# A nanobody against the protease Prp

The target was the ribosomal processing cysteine protease Prp from an unclassified Oscillospiraceae bacterium, possibly a single domain of it: MIRATVYRRTADQSFKGLRILGHAGYEQYGKDIVCAGVSALVVNLVNAIEQLTDDPIVVQTDEAQGLIEFKFCRQAGHDATLLMQACIMGLEAIQQEHSDYIRLLFKEV

The starting binder was a 114-residue nanobody: QVQLVESGGGLVQAEGSLRLSCLVSGDILGVRSMGWYRQAPGKQREFVARITVLGLTVYADSVRGRFTISKDNSKKTLYLQMGSLQPEDTAVYYCRLRAVDPYWGQGTQVTVSS

Predicted structure:
């Protein structure tokens, strides 16, 4: 089970970051495809924020756990927010088709 | 406190090569994007190259194909391999770590003679 957590600020629901856990490993045929799709979306999101926006982020990874986590260092601007929304849309679509392999959660912090 | 220490600069003939190193002290190496900037005499500091935490590289048009940015997280070191050097590459080269308040090194001089 891949666990995707979107962090939101309690006060205004703005995005604070995203965590993916368990996107690594090739245990089952269907899970391998879901892991590849989730990894592509999240890797692209992190790179796009760093290259296309001025919003600084802190990124942490752990290959053994299949962990990618990033957090905005300050409130995300318009473009970074749009990139987050696009990634979340993709993750929701994967969850709709493969609900046994991915769980998307929202956490207020 | 994070410190950035550049090394590897010097005098080199045109078409030569140099490798710059940036040693990063502190506990935030590998979690932030890093880059190289340069400043020629009488000019503003300009972007040279950047590497994201996940390893995507971006180059200024003037150096694309000639310079290669890389990093080694285990050695806490950022690199810039500079090839096909020209006199216009003469500058002080600065290492930069991206943060809310960016960290800069003191710079290393690169001089390319014709």
């Amino acid at each position: 089970m891949i666990r995707a957590t979107v962090y939101r600020r309690t006060a205004d629901q703005s995005f604070k970051g995203l965590r993916i856990l368990g996107h690594a490993g090739y245990e089952q045929y269907g899970k391998d495809i879901v892991c590849a799709g989730v990894s592509a979306l999240v890797v692209n999101l992190v790179n796009a924020i760093e290259q296309l926006t001025d919003d600084p982020i802190v990124v942490q990874t752990d290959e053994a756990q299949g962990l990618i986590e990033f957090k905005f260092c300050r409130q995300a601007g318009h473009d970074a927010t749009l990139l987050m929304q696009a990634c979340i849309m993709g993750l929701e679509a994967i969850q709709q088709e493969h609900s046994d392999y991915i769980r998307l959660l929202f956490k207020e912090v | 406190q994070v410190q950035l220490v550049e090394s590897g600069g010097g005098l080199v003939q045109a078409e030569g090569s140099l490798r710059l190193s940036c040693l990063v002290s502190g506990d935030i190496l590998g979690v932030r994007s890093m880059g190289w900037y340069r400043q020629a005499p009488g000019k503003q500091r300009e972007f040279v190259a950047r590497i994201t935490v996940l390893g995507l590289t971006v180059y200024a048009d003037s150096v694309r194909g000639r310079f290669t940015i890389s990093k080694d997280n285990s050695k806490k070191t950022l690199y810039l391999q500079m090839g096909s050097l020209q006199p216009e590459d003469t500058a002080v080269y600065y290492c930069r770590l991206r943060a809310v308040d960016p960290y800069w090194g003191q710079g290393t001089q690169v001089t390319v003679s014709s």

Residues are numbered sequentially along each chain, not by an antibody scheme. The target's site comprised a helical face (Val43, Val46, Asn47, Glu50, Gln51), a strand (Ile57 to Thr61) and loop residues (Pro56, Cys73, Arg74). The binder met the helix mainly with CDR2, the strand mainly with CDR1, and the loops with CDR3.

All structures and binding effects here came from computation, not experiment. Each candidate was made from the reference, the best design up to that point, and its mutations were kept only if it became the new reference.

## The helix face and the strand edge

The first candidate, R50A/V58R, changed two CDR2 residues beside the target's Gln51: Arg50 grazed it and the binder's Val58 packed against it. The sequence was predicted to bind about as tightly as the start, which remained the reference. Ala50 made no steady contact, while Arg58 packed on Gln51 and hydrogen-bonded to it. That gain may have been offset by packing lost at the binder's Leu56 and Arg98.

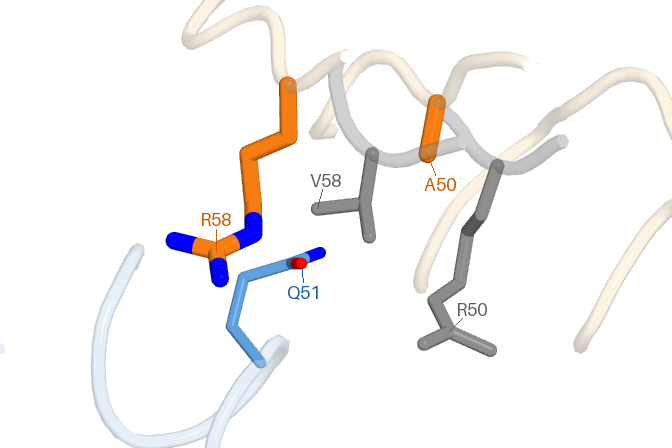
R50A/V58R beside the target's Gln51, with old side chains gray, new ones orange and target residues blue. In every panel, a dashed line is a polar contact in that particular model; the text goes by what most predictions agree on, which may be fewer bonds.

R32Y/L56K replaced Arg32, which lay against the target's Val58, and Leu56, which rested on the target's Asn47 and Gln51. Modelling placed it far below the reference. No reliable binding arrangement emerged, so neither the new ring nor the new charge could be singled out.

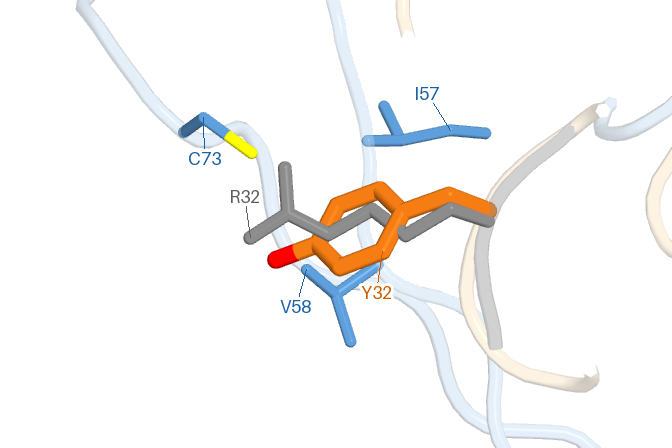
R32Y laid onto the reference pose, near the target's Ile57, Val58 and Cys73.

V31N altered a CDR1 valine that packed on the target's Val58 and Val59 and shared a backbone hydrogen bond with Val59. With it in the binder, predicted affinity rose, and this became the reference. Asn31 kept the backbone bond and the packing on Val58, but not that on Val59. The contacts alone did not explain the gain, though a small amide may suit the polar backbone of a strand edge.

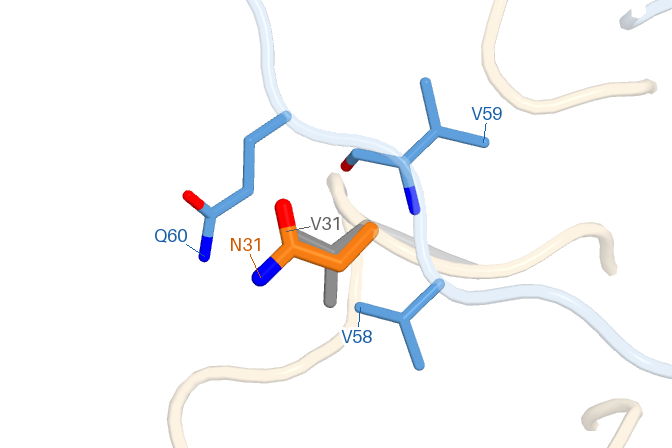
V31N beside the target's Val58, Val59 and Gln60.

L56K/V100A changed Leu56, now packed on the target's Asn47, and CDR3's Val100, which touched the target's Cys73. The pair brought a decline in computed binding. Lys56 only brushed Gln51, while Ala100 kept Cys73 and added a backbone hydrogen bond to Arg74. Despite other small gains, the binder's Ser33, Arg50 and Thr52 lost hydrogen bonds to Glu50, Gln51 and Asn47 respectively, suggesting a loosened hold on the helix.

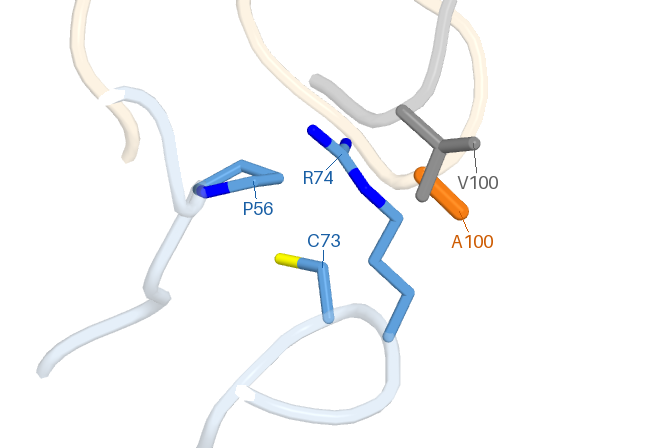
V100A among the target's Pro56, Cys73 and Arg74.

V53F/L56R replaced Leu56, on the target's Asn47, and Val53, which packed on the target's Val59 and hydrogen-bonded through its backbone to Glu50. The modelled interaction lost much of its strength, and no dependable pose was found. Phenylalanine may have been too large for the space between helix and strand, although the arginine could also have been responsible.

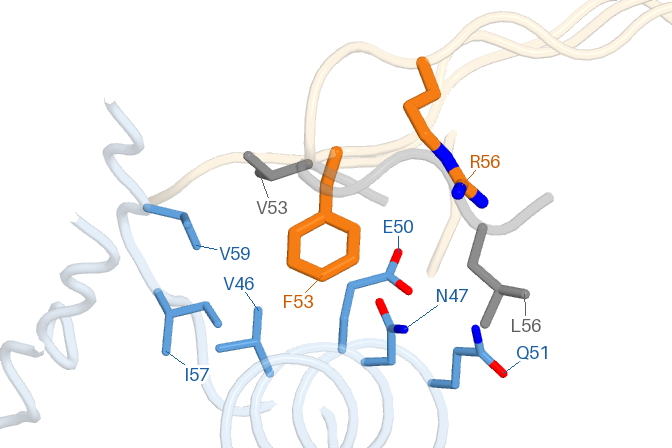
V53F/L56R with the target's Val46, Asn47, Glu50, Gln51, Ile57 and Val59.

T52Q/R98Y changed two hydrogen-bonding residues. Thr52 bonded to the target's Asn47 and packed on Glu50 and Gln51; Arg98 bonded to the backbone of the target's Glu50 and Thr53 and lay on Pro56. The predicted effect was strongly affinity-reducing, with no credible complex. A long glutamine might not fit where threonine sat close to the helix, but the tyrosine was not tested separately.

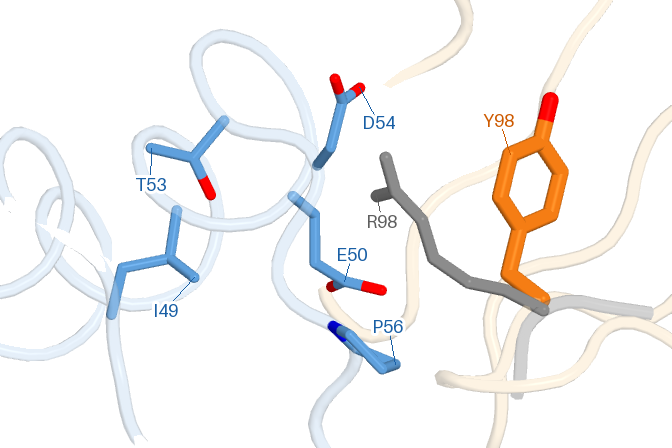
R98Y laid onto the reference pose, near the target's Ile49, Glu50, Thr53, Asp54 and Pro56.

## CDR1 against the strand

N31L replaced the asparagine that packed on the target's Val58 and paired with the backbone of Val59. This sequence was predicted to bind far more loosely, and it could not be placed reliably on the target. Since both valine and asparagine had been accommodated, leucine's larger, nonpolar fork may have obstructed the backbone pairing.

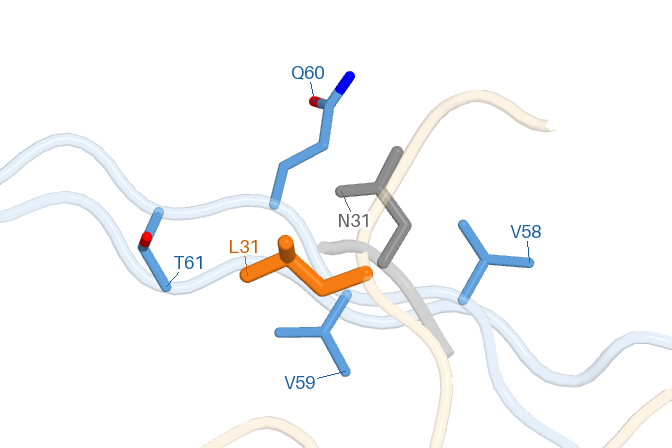
N31L beside the target's strand from Val58 to Thr61.

N31Y/R98N changed the same strand contact, along with the arginine bonded to the backbone of the target's Glu50 and Thr53. Computation ranked it far below the reference, without a convincing pose. Crowding by tyrosine would agree with the leucine result, though Asn98 may have contributed.

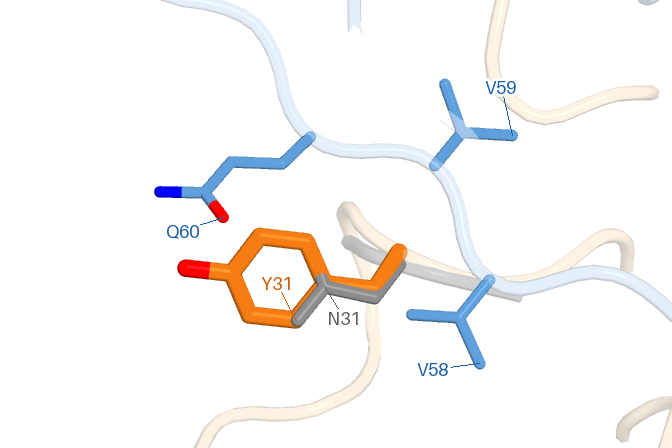
N31Y beside the target's Val58, Val59 and Gln60.

N31A cut the side chain resting on the target's Val58 down to a methyl group. Predicted affinity fell. Ala31 retained the backbone bond to Val59 but no longer packed on Val58, implying that the side chain contributed something beyond the backbone pairing.

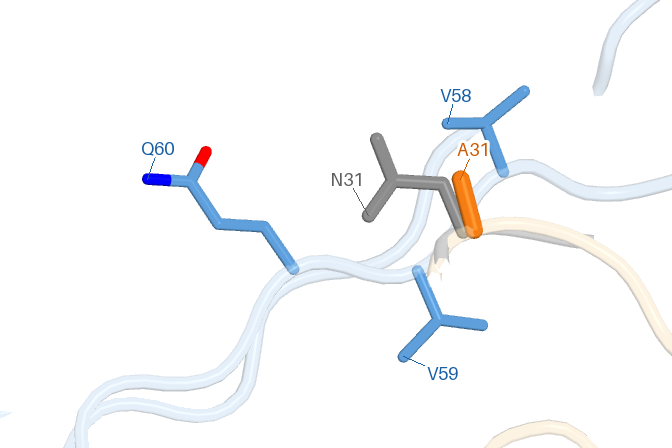
N31A beside the target's Val58, Val59 and Gln60.

## The end of the helix and its surroundings

V53R/R98S replaced Val53, which touched the target's Glu50 and Val59, and removed the arginine that reached the end of the helix and Pro56. The result was a steep decline in expected binding, with no trustworthy pose. A long, charged side chain would plausibly fit poorly against Val59, but the serine's part could not be separated.

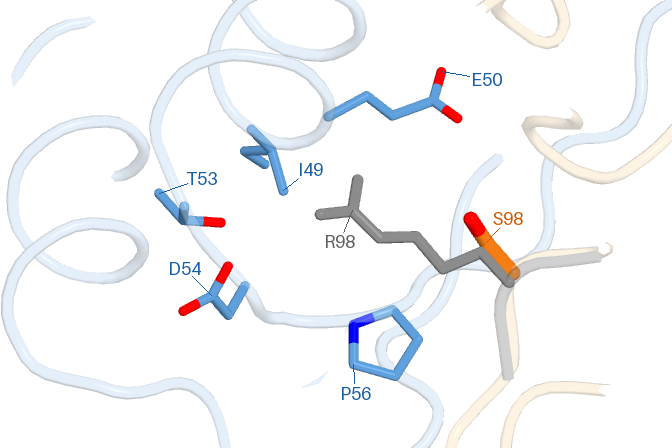
R98S laid onto the reference pose, near the target's Ile49, Glu50, Thr53, Asp54 and Pro56.

L29E/R98A changed CDR1's Leu29, which had no steady contact, and again removed Arg98 from the target's Glu50, Thr53 and Pro56. The modelled interaction gained strength, and the candidate became the reference. Glu29 merely grazed the target's Val58, Ala98 made no lasting contact, and the binder's Ser33 lost a hydrogen bond to Glu50. These contacts did not account for the gain, but they showed that Arg98 was dispensable here. A more negative binder might suit the target's Arg74, though no salt bridge appeared.

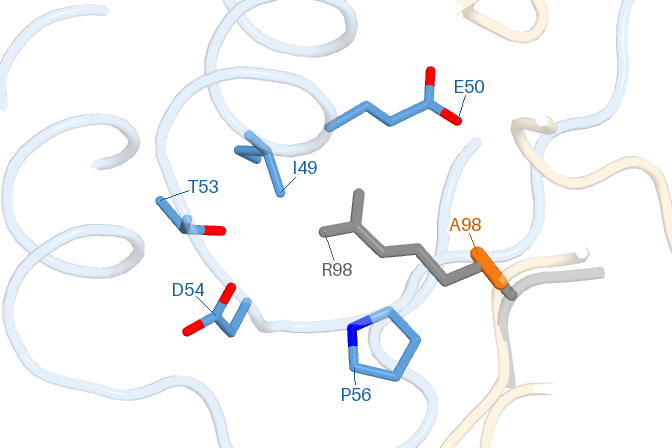
R98A near the target's Ile49, Glu50, Thr53, Asp54 and Pro56.

E29Q/R50Y neutralized the glutamate skimming the target's Val58 and replaced Arg50, by then hydrogen-bonded to the target's Gln51. The pair was computed to be strongly affinity-reducing and yielded no reliable complex. Alanine had been tolerated at position 50 alongside Arg58, so tyrosine's bulk or the lost charge at 29 seemed likelier causes than the missing bond alone.

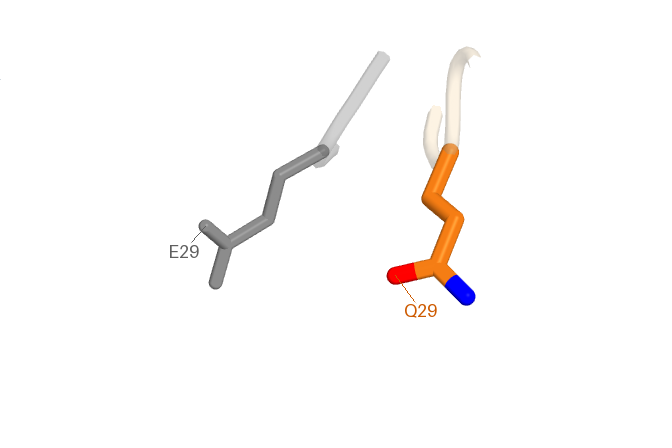
E29Q laid onto the reference pose, with no target residue close enough to draw.

## Where CDR1 and CDR2 meet helix and strand

N31M/A99M replaced Asn31, whose backbone and side chain now both bonded to the backbone of the target's Val59, and CDR3's Ala99, which brushed the target's Pro56. The sequence was predicted to bind more loosely. The binder shifted: Met31 packed on Val58 and Val59 but paired with Ile57, Met99 packed on Gln51, and Glu29 formed a salt bridge with Arg74. These gains apparently did not repay the lost bonds from the binder's Arg50 and Thr52 to the helix, or Arg32's lost packing.

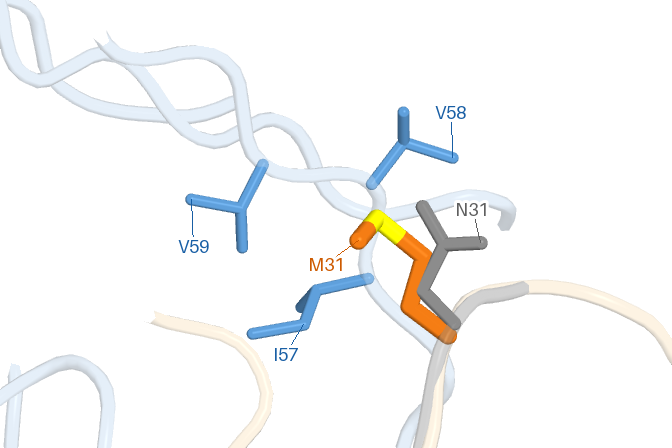
N31M with the old binder laid onto the new pose, beside the target's Ile57, Val58 and Val59.

S33T/L56Q changed Ser33, which packed on the target's Glu50 and bonded to it through the backbone, and Leu56, on the target's Asn47. Modelling put it far below the reference. Thr33 added a hydrogen bond to Glu50, but Gln56 held no steady contact. The binder again moved, with Asn31 pairing to Ile57 instead of Val59, Glu29 reaching Arg74, and Arg50 releasing Gln51. New polar contacts seemed a poor exchange for the original alignment.

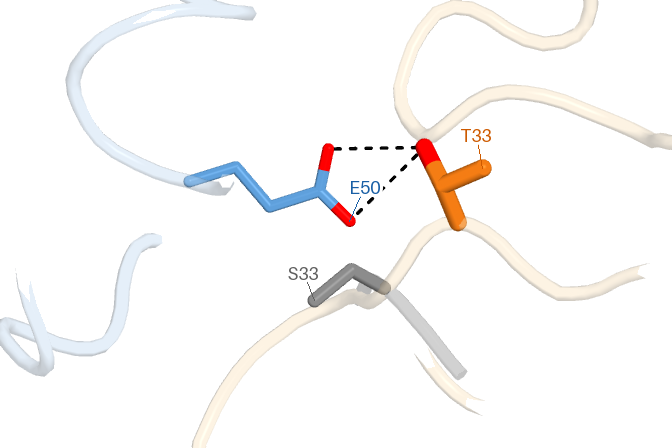
S33T beside the target's Glu50.

S33L/V58L put leucine in place of Ser33, on the target's Glu50, and the binder's Val58, on the target's Gln51. Predicted affinity rose sharply, making this the reference. Both leucines kept their predecessors' contacts. Nearby, Arg50 gained packing on Gln51 and a bond to its backbone, while the backbone of Leu56 also bonded to Gln51. Glutamate and glutamine have nonpolar stems, and covering them more fully may have seated the binder better, although neither leucine was tested alone.

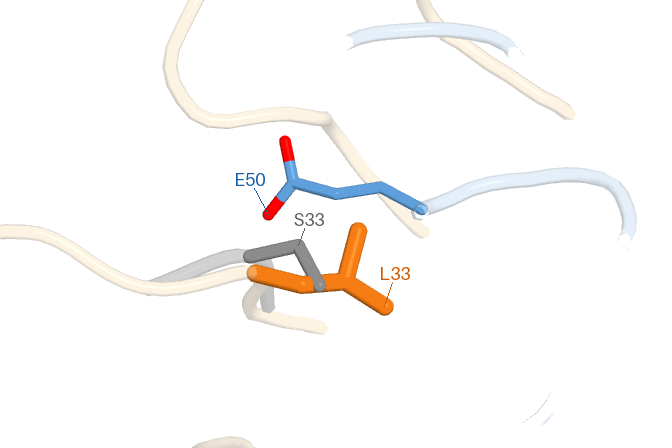
S33L beside the target's Glu50.

G30S/V53L changed Gly30, which skimmed the target's Val58 to Gln60, and Val53, against the target's Glu50 and Val59. Together they produced a large decline in computed binding. Ser30 made no steady contact. Leu53 packed more widely, on Glu50, Ile57 and Val59, but the pose shifted, Asn31 lost both bonds to Val59, and the binder's Arg32 approached the like-charged Arg74. Added bulk at either position may have pushed CDR1 off the strand.

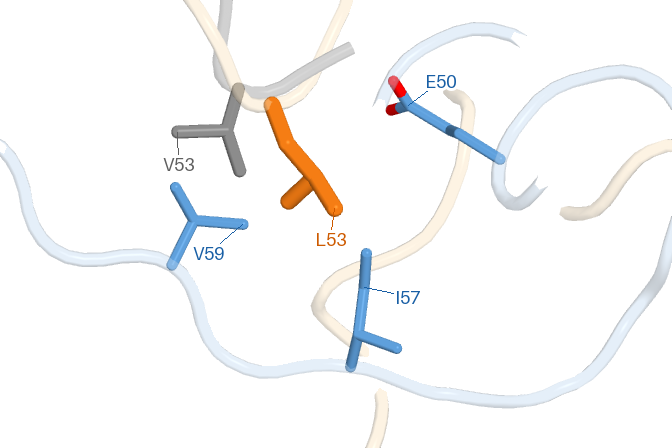
V53L among the target's Glu50, Ile57 and Val59.

T52N/L54I replaced Thr52, bonded to the target's Asn47 and packed on Asn47, Glu50 and Gln51, and Leu54, which covered the target's Val43 and Val46. The predicted interaction was far weaker, with no dependable pose. Both changes were chemically mild but moved a side-chain branch point, suggesting that shape mattered at one or both positions.

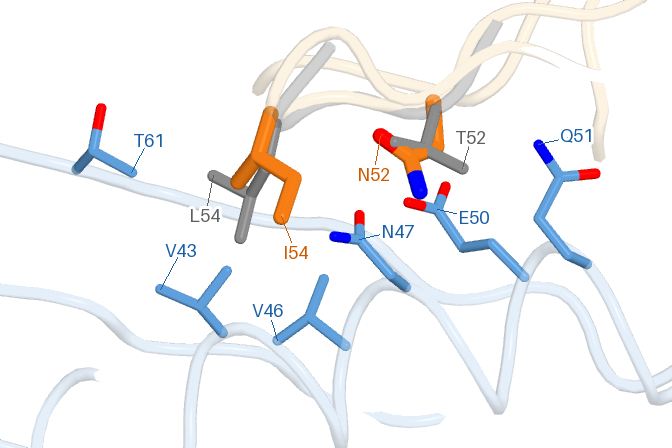
T52N/L54I laid onto the reference pose, with the target's Val43, Val46, Asn47, Glu50, Gln51 and Thr61.

## What this target wants

The best design carried L29E/V31N/S33L/V58L/R98A. It was predicted to bind far better than the start, with a confidently modelled interface: QVQLVESGGGLVQAEGSLRLSCLVSGDIEGNRLMGWYRQAPGKQREFVARITVLGLTLYADSVRGRFTISKDNSKKTLYLQMGSLQPEDTAVYYCRLAAVDPYWGQGTQVTVSS

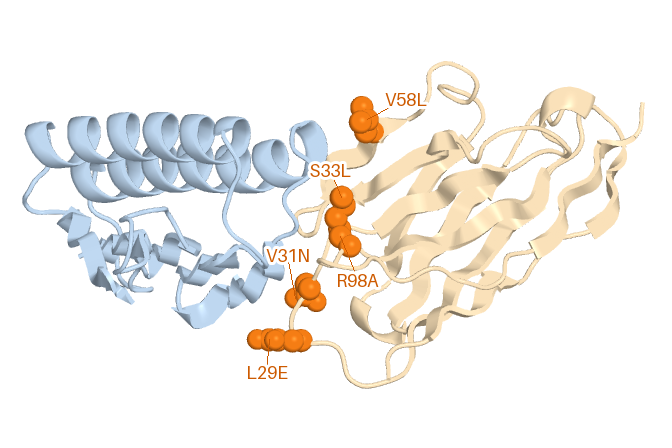
The final complex, with the target pale blue, the binder pale orange and side chains that differ from the start as orange spheres.

On the helix, the predictions favored nonpolar packing around a few hydrogen bonds. The binder's Leu33 and Leu58 covered the target's Glu50 and Gln51, Leu56 rested on Asn47, and Leu54 covered Val43 and Val46. Compact Thr52 bonded to Asn47, Arg50 to Gln51, and the backbone of Val53 to Glu50.

On the strand, they favored a small amide at binder position 31, paired with the target's Val59, and the binder's Arg32 lay against the target's Val58. CDR3 needed little: Val100 touched the target's Cys73, and alanine served at 98 when accompanied by Glu29.

The predictions disfavored leucine or alanine at binder position 31. They also went against every candidate with a larger residue at 52 or 53, or a polar or charged one at 56, although those mutations always came with a second change. Extra contacts did not help when the binder slid out of its pairing with Val59.